An isoleucine on a strand near the N terminus lay at the middle of the modelled site on RelE, an addiction module toxin from the unclassified Microgenomates group. The binder was a nanobody, numbered here sequentially along its chain. All structures and binding effects described below were inferred by computation, and none was observed experimentally.

Target sequence: MASYLVRIPRSVEKHLNKIPLPVQNRLLTALDKLNQDPSLGFKLKGKLAKYHKYRVGDYRILYAFDTKTKTIEILAIEHRQGVYK

Starting nanobody: QVQLQESGGGLEQAGDSLRLSCAASGLDDSRGTNGWFRQAPGKEREFVAYILWLFGFRYYTNSVKGRFTISRDNAKNTVYLQMNSLKPEDTAVYYCARTEEGDFGTAIEVYDYWGQGTQVTVSS

Predicted starting complex, target first:
């Protein structure tokens, strides 16, 4: 199957390192699912329409992908309450 | 500048175990993914496993899941592939590979550095 290149920026890695280990594993498993099919997330509305979100428990992965280059850029991994701030 | 060298291949019987090693030199950061691929005669090179720099997260192709284990020894700059319960279908040249910083995936194009390969042959 086609597979995407997933890029984890240093800022996202720093946030992941602060998250409890069981949740870290679930988040990495979700990134692997997006690697196989980035269309699994929900497209955002309005000015953010080029981005998608994928929920993992109380967290969400914000990302963009390009089907032509087969790349996924991870923008953020955020706790739901933190996103509203 | 990054150089990868596989070792540990050989001739085994079905059901046996074998451990491959991938020694790396020239590495300048720790945020790369290490992977193993294999190429059977007459087939295209296929993904086997990777290990992320992040939390030791590992991923395997379905046909080896539960039988193969990828691991890394950072002190030795070496990645291993422990292959248990070998089958004739595992016969292939095995290649280790490494991505640039921050990347991961299962496609060949994701990996920027490759070793020369080591032959694994499994007879029934």
């Amino acid at each position: 199957m086609a597979s995407y290149l997933v890029r984890i920026p240093r800022s996202v890695e720093k946030h992941l390192n602060k998250i409890p280990l069981p949740v870290q594993n679930r988040l990495l498993t979700a990134l692997d699912k997006l690697n196989q099919d980035p269309s699994l997330g929900f497209k955002l509305k309005g000015k953010l329409a080029k981005y998608h979100k994928y929920r993992v428990g109380d967290y969400r992965i914000l990302y963009a992908f390009d089907t032509k280059t087969k790349t996924i850029e991870i923008l953020a991994i955020e706790h739901r309450q933190g996103v509203y701030k | 500048q990054v150089q990868l060298q596989e070792s540990g291949g050989g001739l085994e019987q079905a059901g046996d175990s074998l451990r491959l090693s991938c020694a790396a030199s020239g590495l300048d950061d720790s945020r790369g993914t290490n992977g193993w691929f294999r190429q059977a005669p007459g087939k295209e090179r296929e993904f086997v496993a990777y290990i992320l720099w992040l939390f030791g997260f590992r991923y395997y192709t379905n046909s080896v899941k539960g039988r193969f284990t990828i691991s890394r020894d950072n002190a030795k700059n070496t990645v291993y592939l422990q292959m248990n319960s070998l089958k004739p279908e595992d016969t292939a040249v095995y290649y280790c590979a490494r991505t640039e910083e921050g990347d991961f995936g299962t496609a060949i194009e994701v990996y920027d550095y490759w070793g020369q390969g080591t032959q694994v042959t499994v007879s029934s």

The nanobody's CDR3 ran along the target strand containing V6 and I8, while CDR2 faced the helical residues E13, L28 and D32. Each design was compared with the reference, the best design up to that point. In each change, the residue replaced belongs to the binder.

The first design combined Y50V, Y59F and E101D. Y50 had hydrogen-bonded to target D32, Y59 had rested against it, and E101 had formed a salt bridge with target R10. With these changes, the target was predicted to find the nanobody a far looser partner. No reliable binding mode emerged. Removing the hydroxyls and shortening the acid may have disrupted polar contacts, but the effects could not be separated.

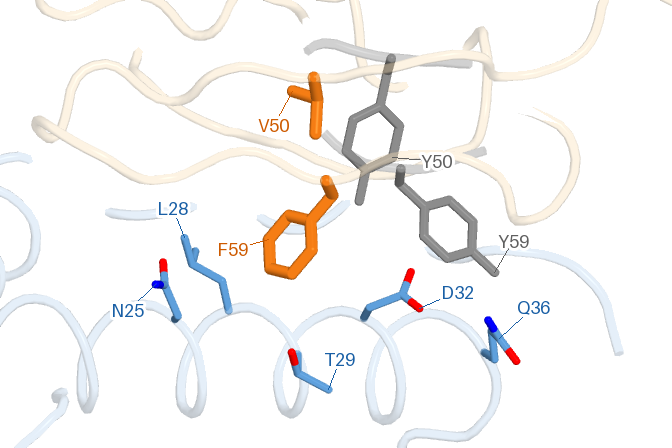
Y59F and Y50V near target L28, T29 and D32, with old side chains in gray, new ones in orange and target residues in blue. In every panel, a dashed line is a polar contact in that particular model; a bond that most other predictions lack is treated as absent in the text.

F104T replaced a CDR3 residue that paired its backbone with target V6 and laid its ring against V6, I8 and L31. Introduced alone, it gave a severely compromised predicted affinity. The complex could not be modelled with confidence. Threonine was probably too short and polar to fill this hydrophobic patch.

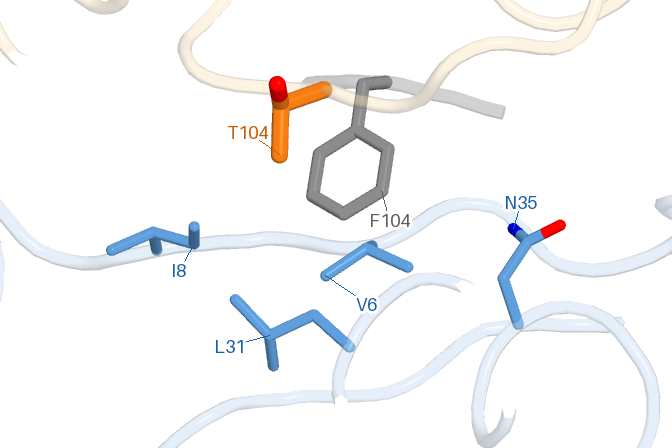
F104T with target V6, I8, L31 and N35.

R31S, G102S and V110Y were made together. R31 had formed a salt bridge with target E13, hydrogen-bonded to the I8 backbone and lain against the like-charged R10. G102 had paired backbones with target I8, and V110 had touched target L5. The variant's affinity was estimated to be far below that of the reference. Its placement was uncertain, and no single change could be blamed.

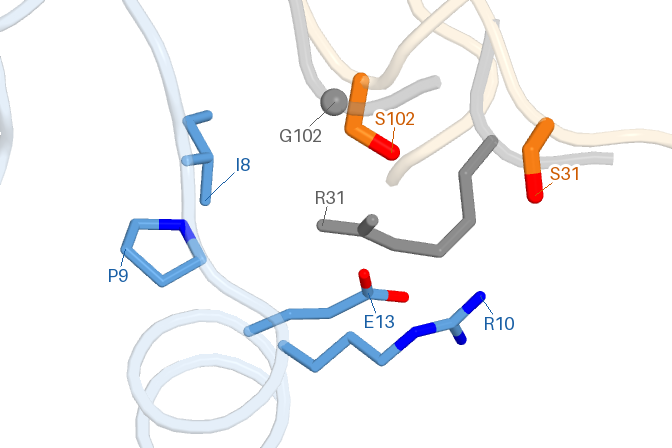
R31S and G102S, overlaid on the reference pose, with target I8, R10 and E13.

L52Y altered a CDR2 residue that only grazed target L28. Judged against the reference, the variant's computed hold was much looser. No dependable pose was obtained. So slight a contact did not explain the loss, although the larger ring may have crowded the loop.

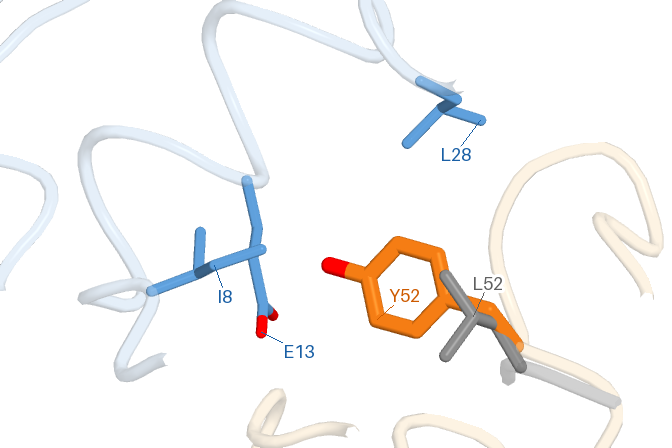
L52Y with target I8, E13 and L28.

The next design paired F104I with T106H. F104 had occupied the patch at target V6, I8 and L31, and T106 had hydrogen-bonded to target S3 through both backbone and side chain. The target was expected to find this variant a looser partner. Its position was again unresolved. Branched isoleucine may have fitted poorly despite being hydrophobic, or histidine may have disturbed the bonds to S3.

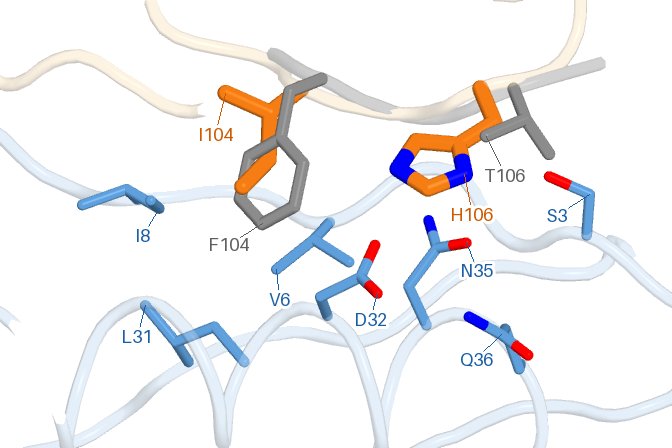
F104I and T106H with target S3, V6, I8 and L31.

F104M, G105T and A107R changed the same stretch of CDR3. Beside F104 and its hydrophobic patch, G105 had brushed target S3, Y4 and N35, and A107 had scarcely reached S3. Together the changes gave a greatly improved predicted affinity, and this design became the reference.

M104 kept the phenylalanine's contacts, extended to target D32 and hydrogen-bonded through its backbone to N35. T105 settled against target L5, and R107 hydrogen-bonded to the backbone of target T69 and K70. CDR2 also shifted: F55 reached target E13, F57 reached D32 and Y59 bonded to the A2 backbone, while Y50 lost its bond to D32 and W53 its contacts with I8 and E13. The wider CDR3 footprint plausibly explained the gain, although no change could be credited individually.

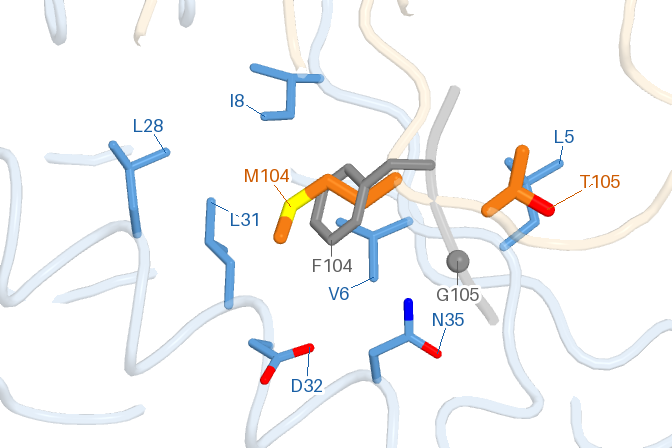
F104M and G105T with target L5, V6, I8, L31 and N35.

R31W and T105Y were then introduced. R31 had lain against target R10 and formed a salt bridge with E13, and T105 had contacted target L5. Affinity was estimated to be much lower than that of the new reference. No trustworthy complex resulted. Either aromatic side chain may have been too bulky, and tryptophan also removed a charge.

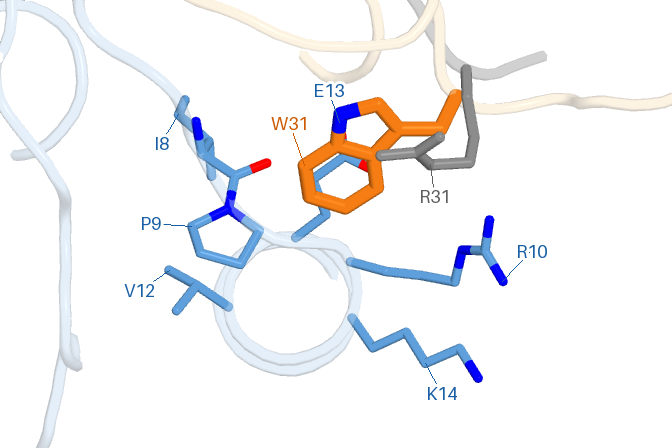
R31W, overlaid on the reference pose, with target I8, R10, E13 and K14.

F55S and F57T replaced neighbouring CDR2 aromatics. F55 had spanned target E13, L16, N17, Q24 and L28, and F57 had covered L28 and D32. Relative to the reference, the modelled hold was far weaker. The variant had no well-defined pose. Small polar side chains probably left the target's leucines uncovered.

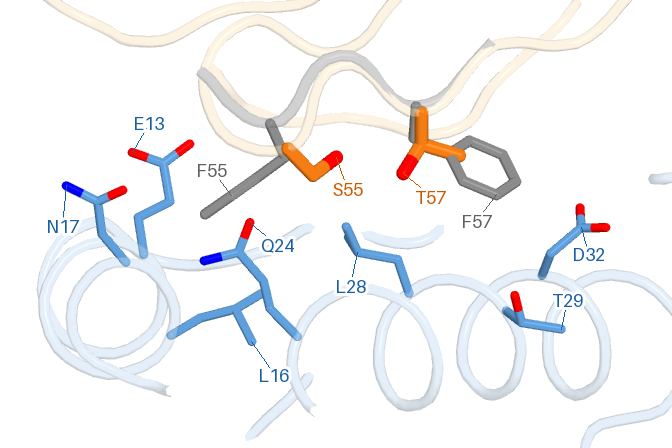
F55S and F57T, overlaid on the reference pose, with target L16, N17, L28 and D32.

R107F exchanged the arginine that hydrogen-bonded to the backbone of target T69 and K70. With this change, the nanobody was predicted to be a much looser partner. F107 lay against target Y4, L5 and K70, and Y59 lost its packing against target A2. A phenyl ring cannot donate hydrogen bonds to backbone carbonyls, and the new packing apparently did not compensate.

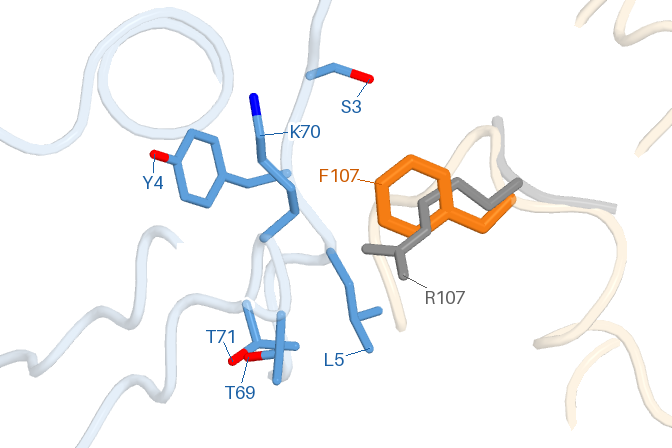
R107F with target Y4, L5, T69 and K70.

M104D replaced the methionine that contacted target V6, I8, L31 and D32 and made backbone bonds to V6 and N35. The substitution left the computed affinity heavily compromised. No credible binding mode remained. Aspartate would have placed a short, charged group in a hydrophobic patch beside the acidic D32, a likely double penalty.

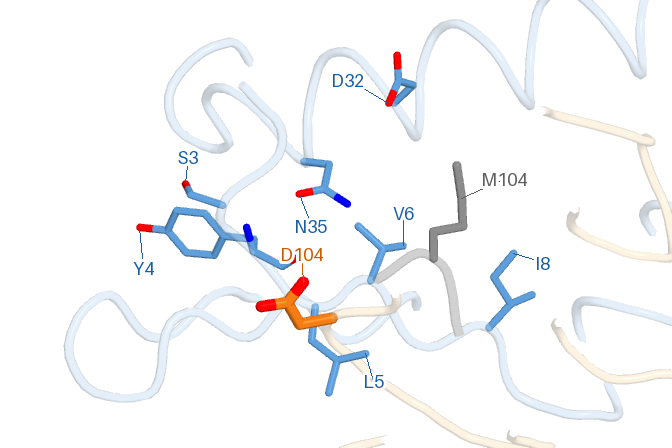
M104D, overlaid on the reference pose, with target V6, I8, D32 and N35.

G102E and M104S altered the residues whose backbones paired with target I8 and V6, respectively. The variant's estimated affinity fell far below that of the reference. It could not be placed reliably. Serine probably underfilled the patch that methionine had occupied, and glutamate may have been repelled by target E13, but neither effect was isolated.

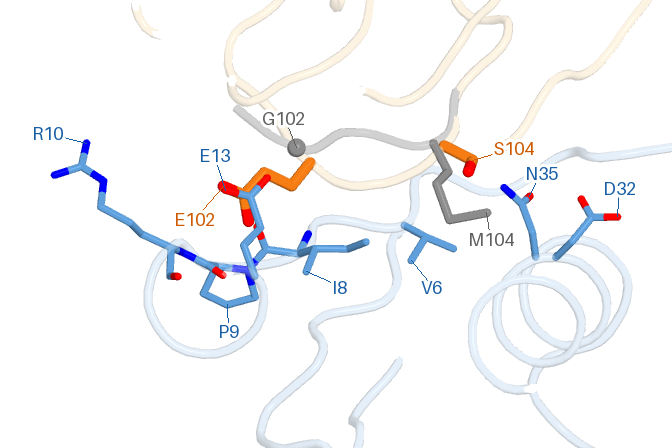
M104S and G102E, overlaid on the reference pose, with target V6, I8, R10 and E13.

Another design combined F55P, Y59P and G102L. F55 had covered the helical surface around target L16 and L28, Y59 had touched and hydrogen-bonded to target A2, and G102 had paired with I8. Compared with the reference, the predicted hold was far looser. P55 touched only target L21, P59 made no lasting contact, and L54 came to rest on L16. L102 kept the backbone pairing and added packing against target I8 and E13. The prolines, which restrict the backbone, were thus the likelier cause, though this was not tested separately.

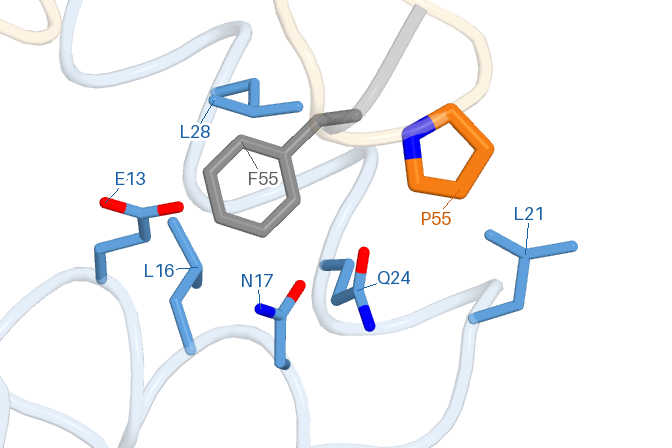
F55P with target L16, L21, Q24 and L28.

L54Y and F57Y placed tyrosines in CDR2, where L54 had contacted target E13 and N17, and F57 had contacted L28 and D32. The target was expected to bind this variant more loosely. Both tyrosines nevertheless kept those contacts. Y54 added a hydrogen bond to N17, while Y57 added one to D32 and touched T29. The contacts did not explain the decline, though such bonds may only have replaced bonds to water.

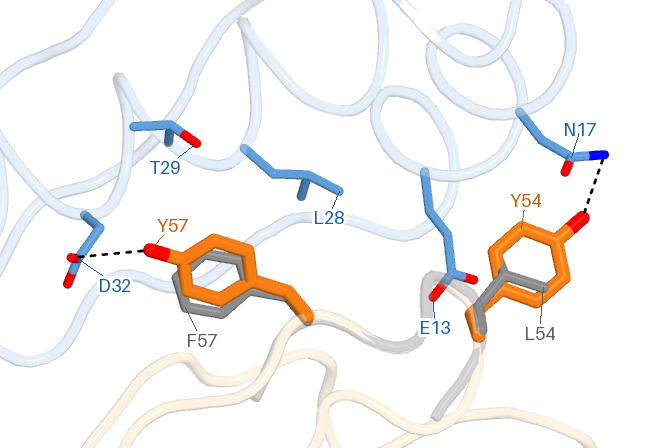
F57Y and L54Y with target E13, N17, L28 and D32.

D103V replaced an aspartate that touched target L5 and formed a salt bridge with R7. It gave an improved predicted affinity and was carried forward in the new reference. V103 lay against both L5 and R7, and R107 gained packing against target L5 and K70, while E101 lost its packing against R7. Valine favors strand conformations and can cover the aliphatic part of an arginine, which may have outweighed the salt bridge.

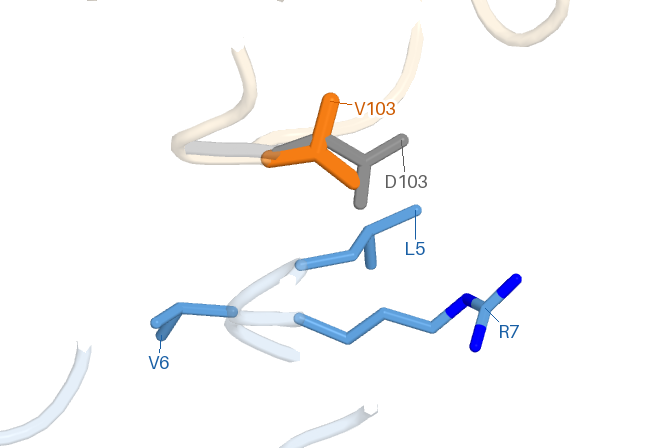
D103V with target L5, V6 and R7.

F55L reduced the side chain that spanned target E13, L16, N17, Q24 and L28. The variant's affinity was estimated to be close to that of the reference, which was retained. L55 kept the contacts with L16, N17 and L28. Elsewhere, S30 gained hydrogen bonds to target R10, R31 lost its salt bridge with E13, and Y59 left D32. Leucine apparently covered enough of this surface to make the ring dispensable.

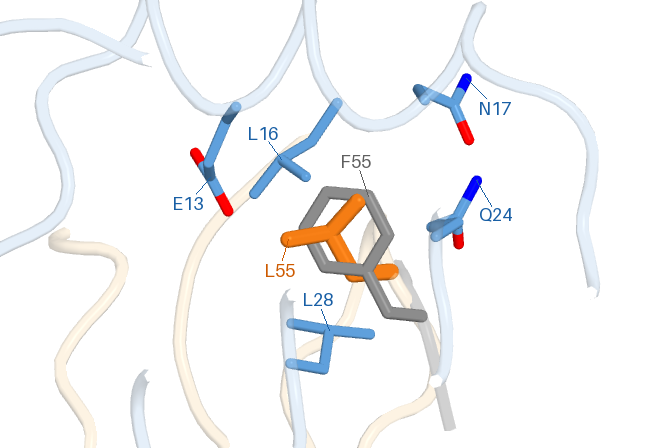
F55L with target E13, L16, N17, Q24 and L28.

F55L was then combined with G102I, at a position where glycine had offered only its backbone bond to target I8. Judged against the reference, the modelled hold was firmer, and both changes were adopted. I102 preserved that bond and packed against target I8, R10 and E13, while L55 contacted E13, L16, N17 and L28. The backbones of R31 and E100 bonded to target R10, whereas the R31–E13 salt bridge and the Y59–D32 and V110–L5 contacts were lost. Because F55L alone had been neutral, the gain probably came from isoleucine filling space that glycine had left empty.

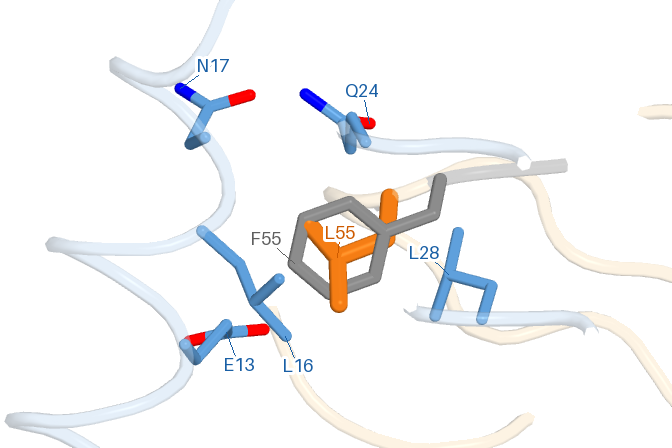
F55L in the design that also carried G102I, with target E13, L16, N17 and L28.

This design was the best overall. It carried F55L, G102I, D103V, F104M, G105T and A107R, had a confidently modelled interface, and was predicted to bind far better than the starting nanobody.

Final nanobody: QVQLQESGGGLEQAGDSLRLSCAASGLDDSRGTNGWFRQAPGKEREFVAYILWLLGFRYYTNSVKGRFTISRDNAKNTVYLQMNSLKPEDTAVYYCARTEEIVMTTRIEVYDYWGQGTQVTVSS

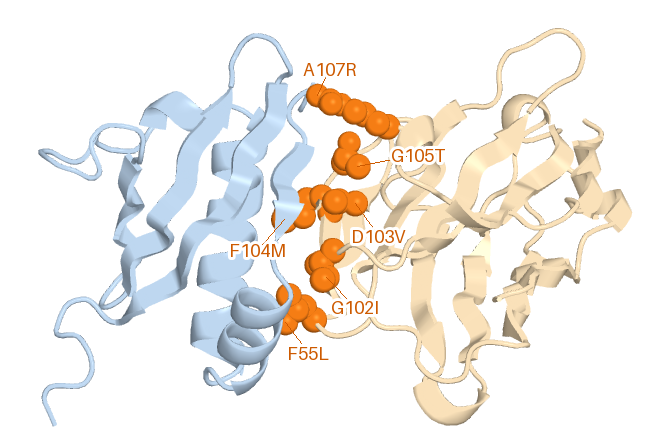
The final complex, with the target in pale blue, the binder in pale orange and side chains that differ from the start as orange spheres.

Overall, the predictions favored a CDR3 that paired its backbone with target V6 and I8 and covered that strand with hydrophobic side chains. Binder position 104 suited methionine or phenylalanine, long enough to reach target L31. Position 102 suited isoleucine against target I8, R10 and E13, and position 103 suited valine over L5 and R7, with E101 supplying a salt bridge to R7 in the final model. T105 rested on target L5, and position 107 favored arginine, able to donate hydrogen bonds to the T69 and K70 backbone. In CDR2, the models favored leucine at 54, leucine or phenylalanine at 55 and phenylalanine at 57, covering the helical surface around target L16, N17 and L28.

The predictions argued against short polar or acidic residues at 104, phenylalanine at 107 and tyrosine at 52. With less certainty, because the changes were combined, they also disfavored small polar residues at 55 and 57, prolines at 55 and 59, and tyrosines at 54 and 57. Added hydrogen bonds and retained salt bridges did not by themselves ensure a stronger predicted hold.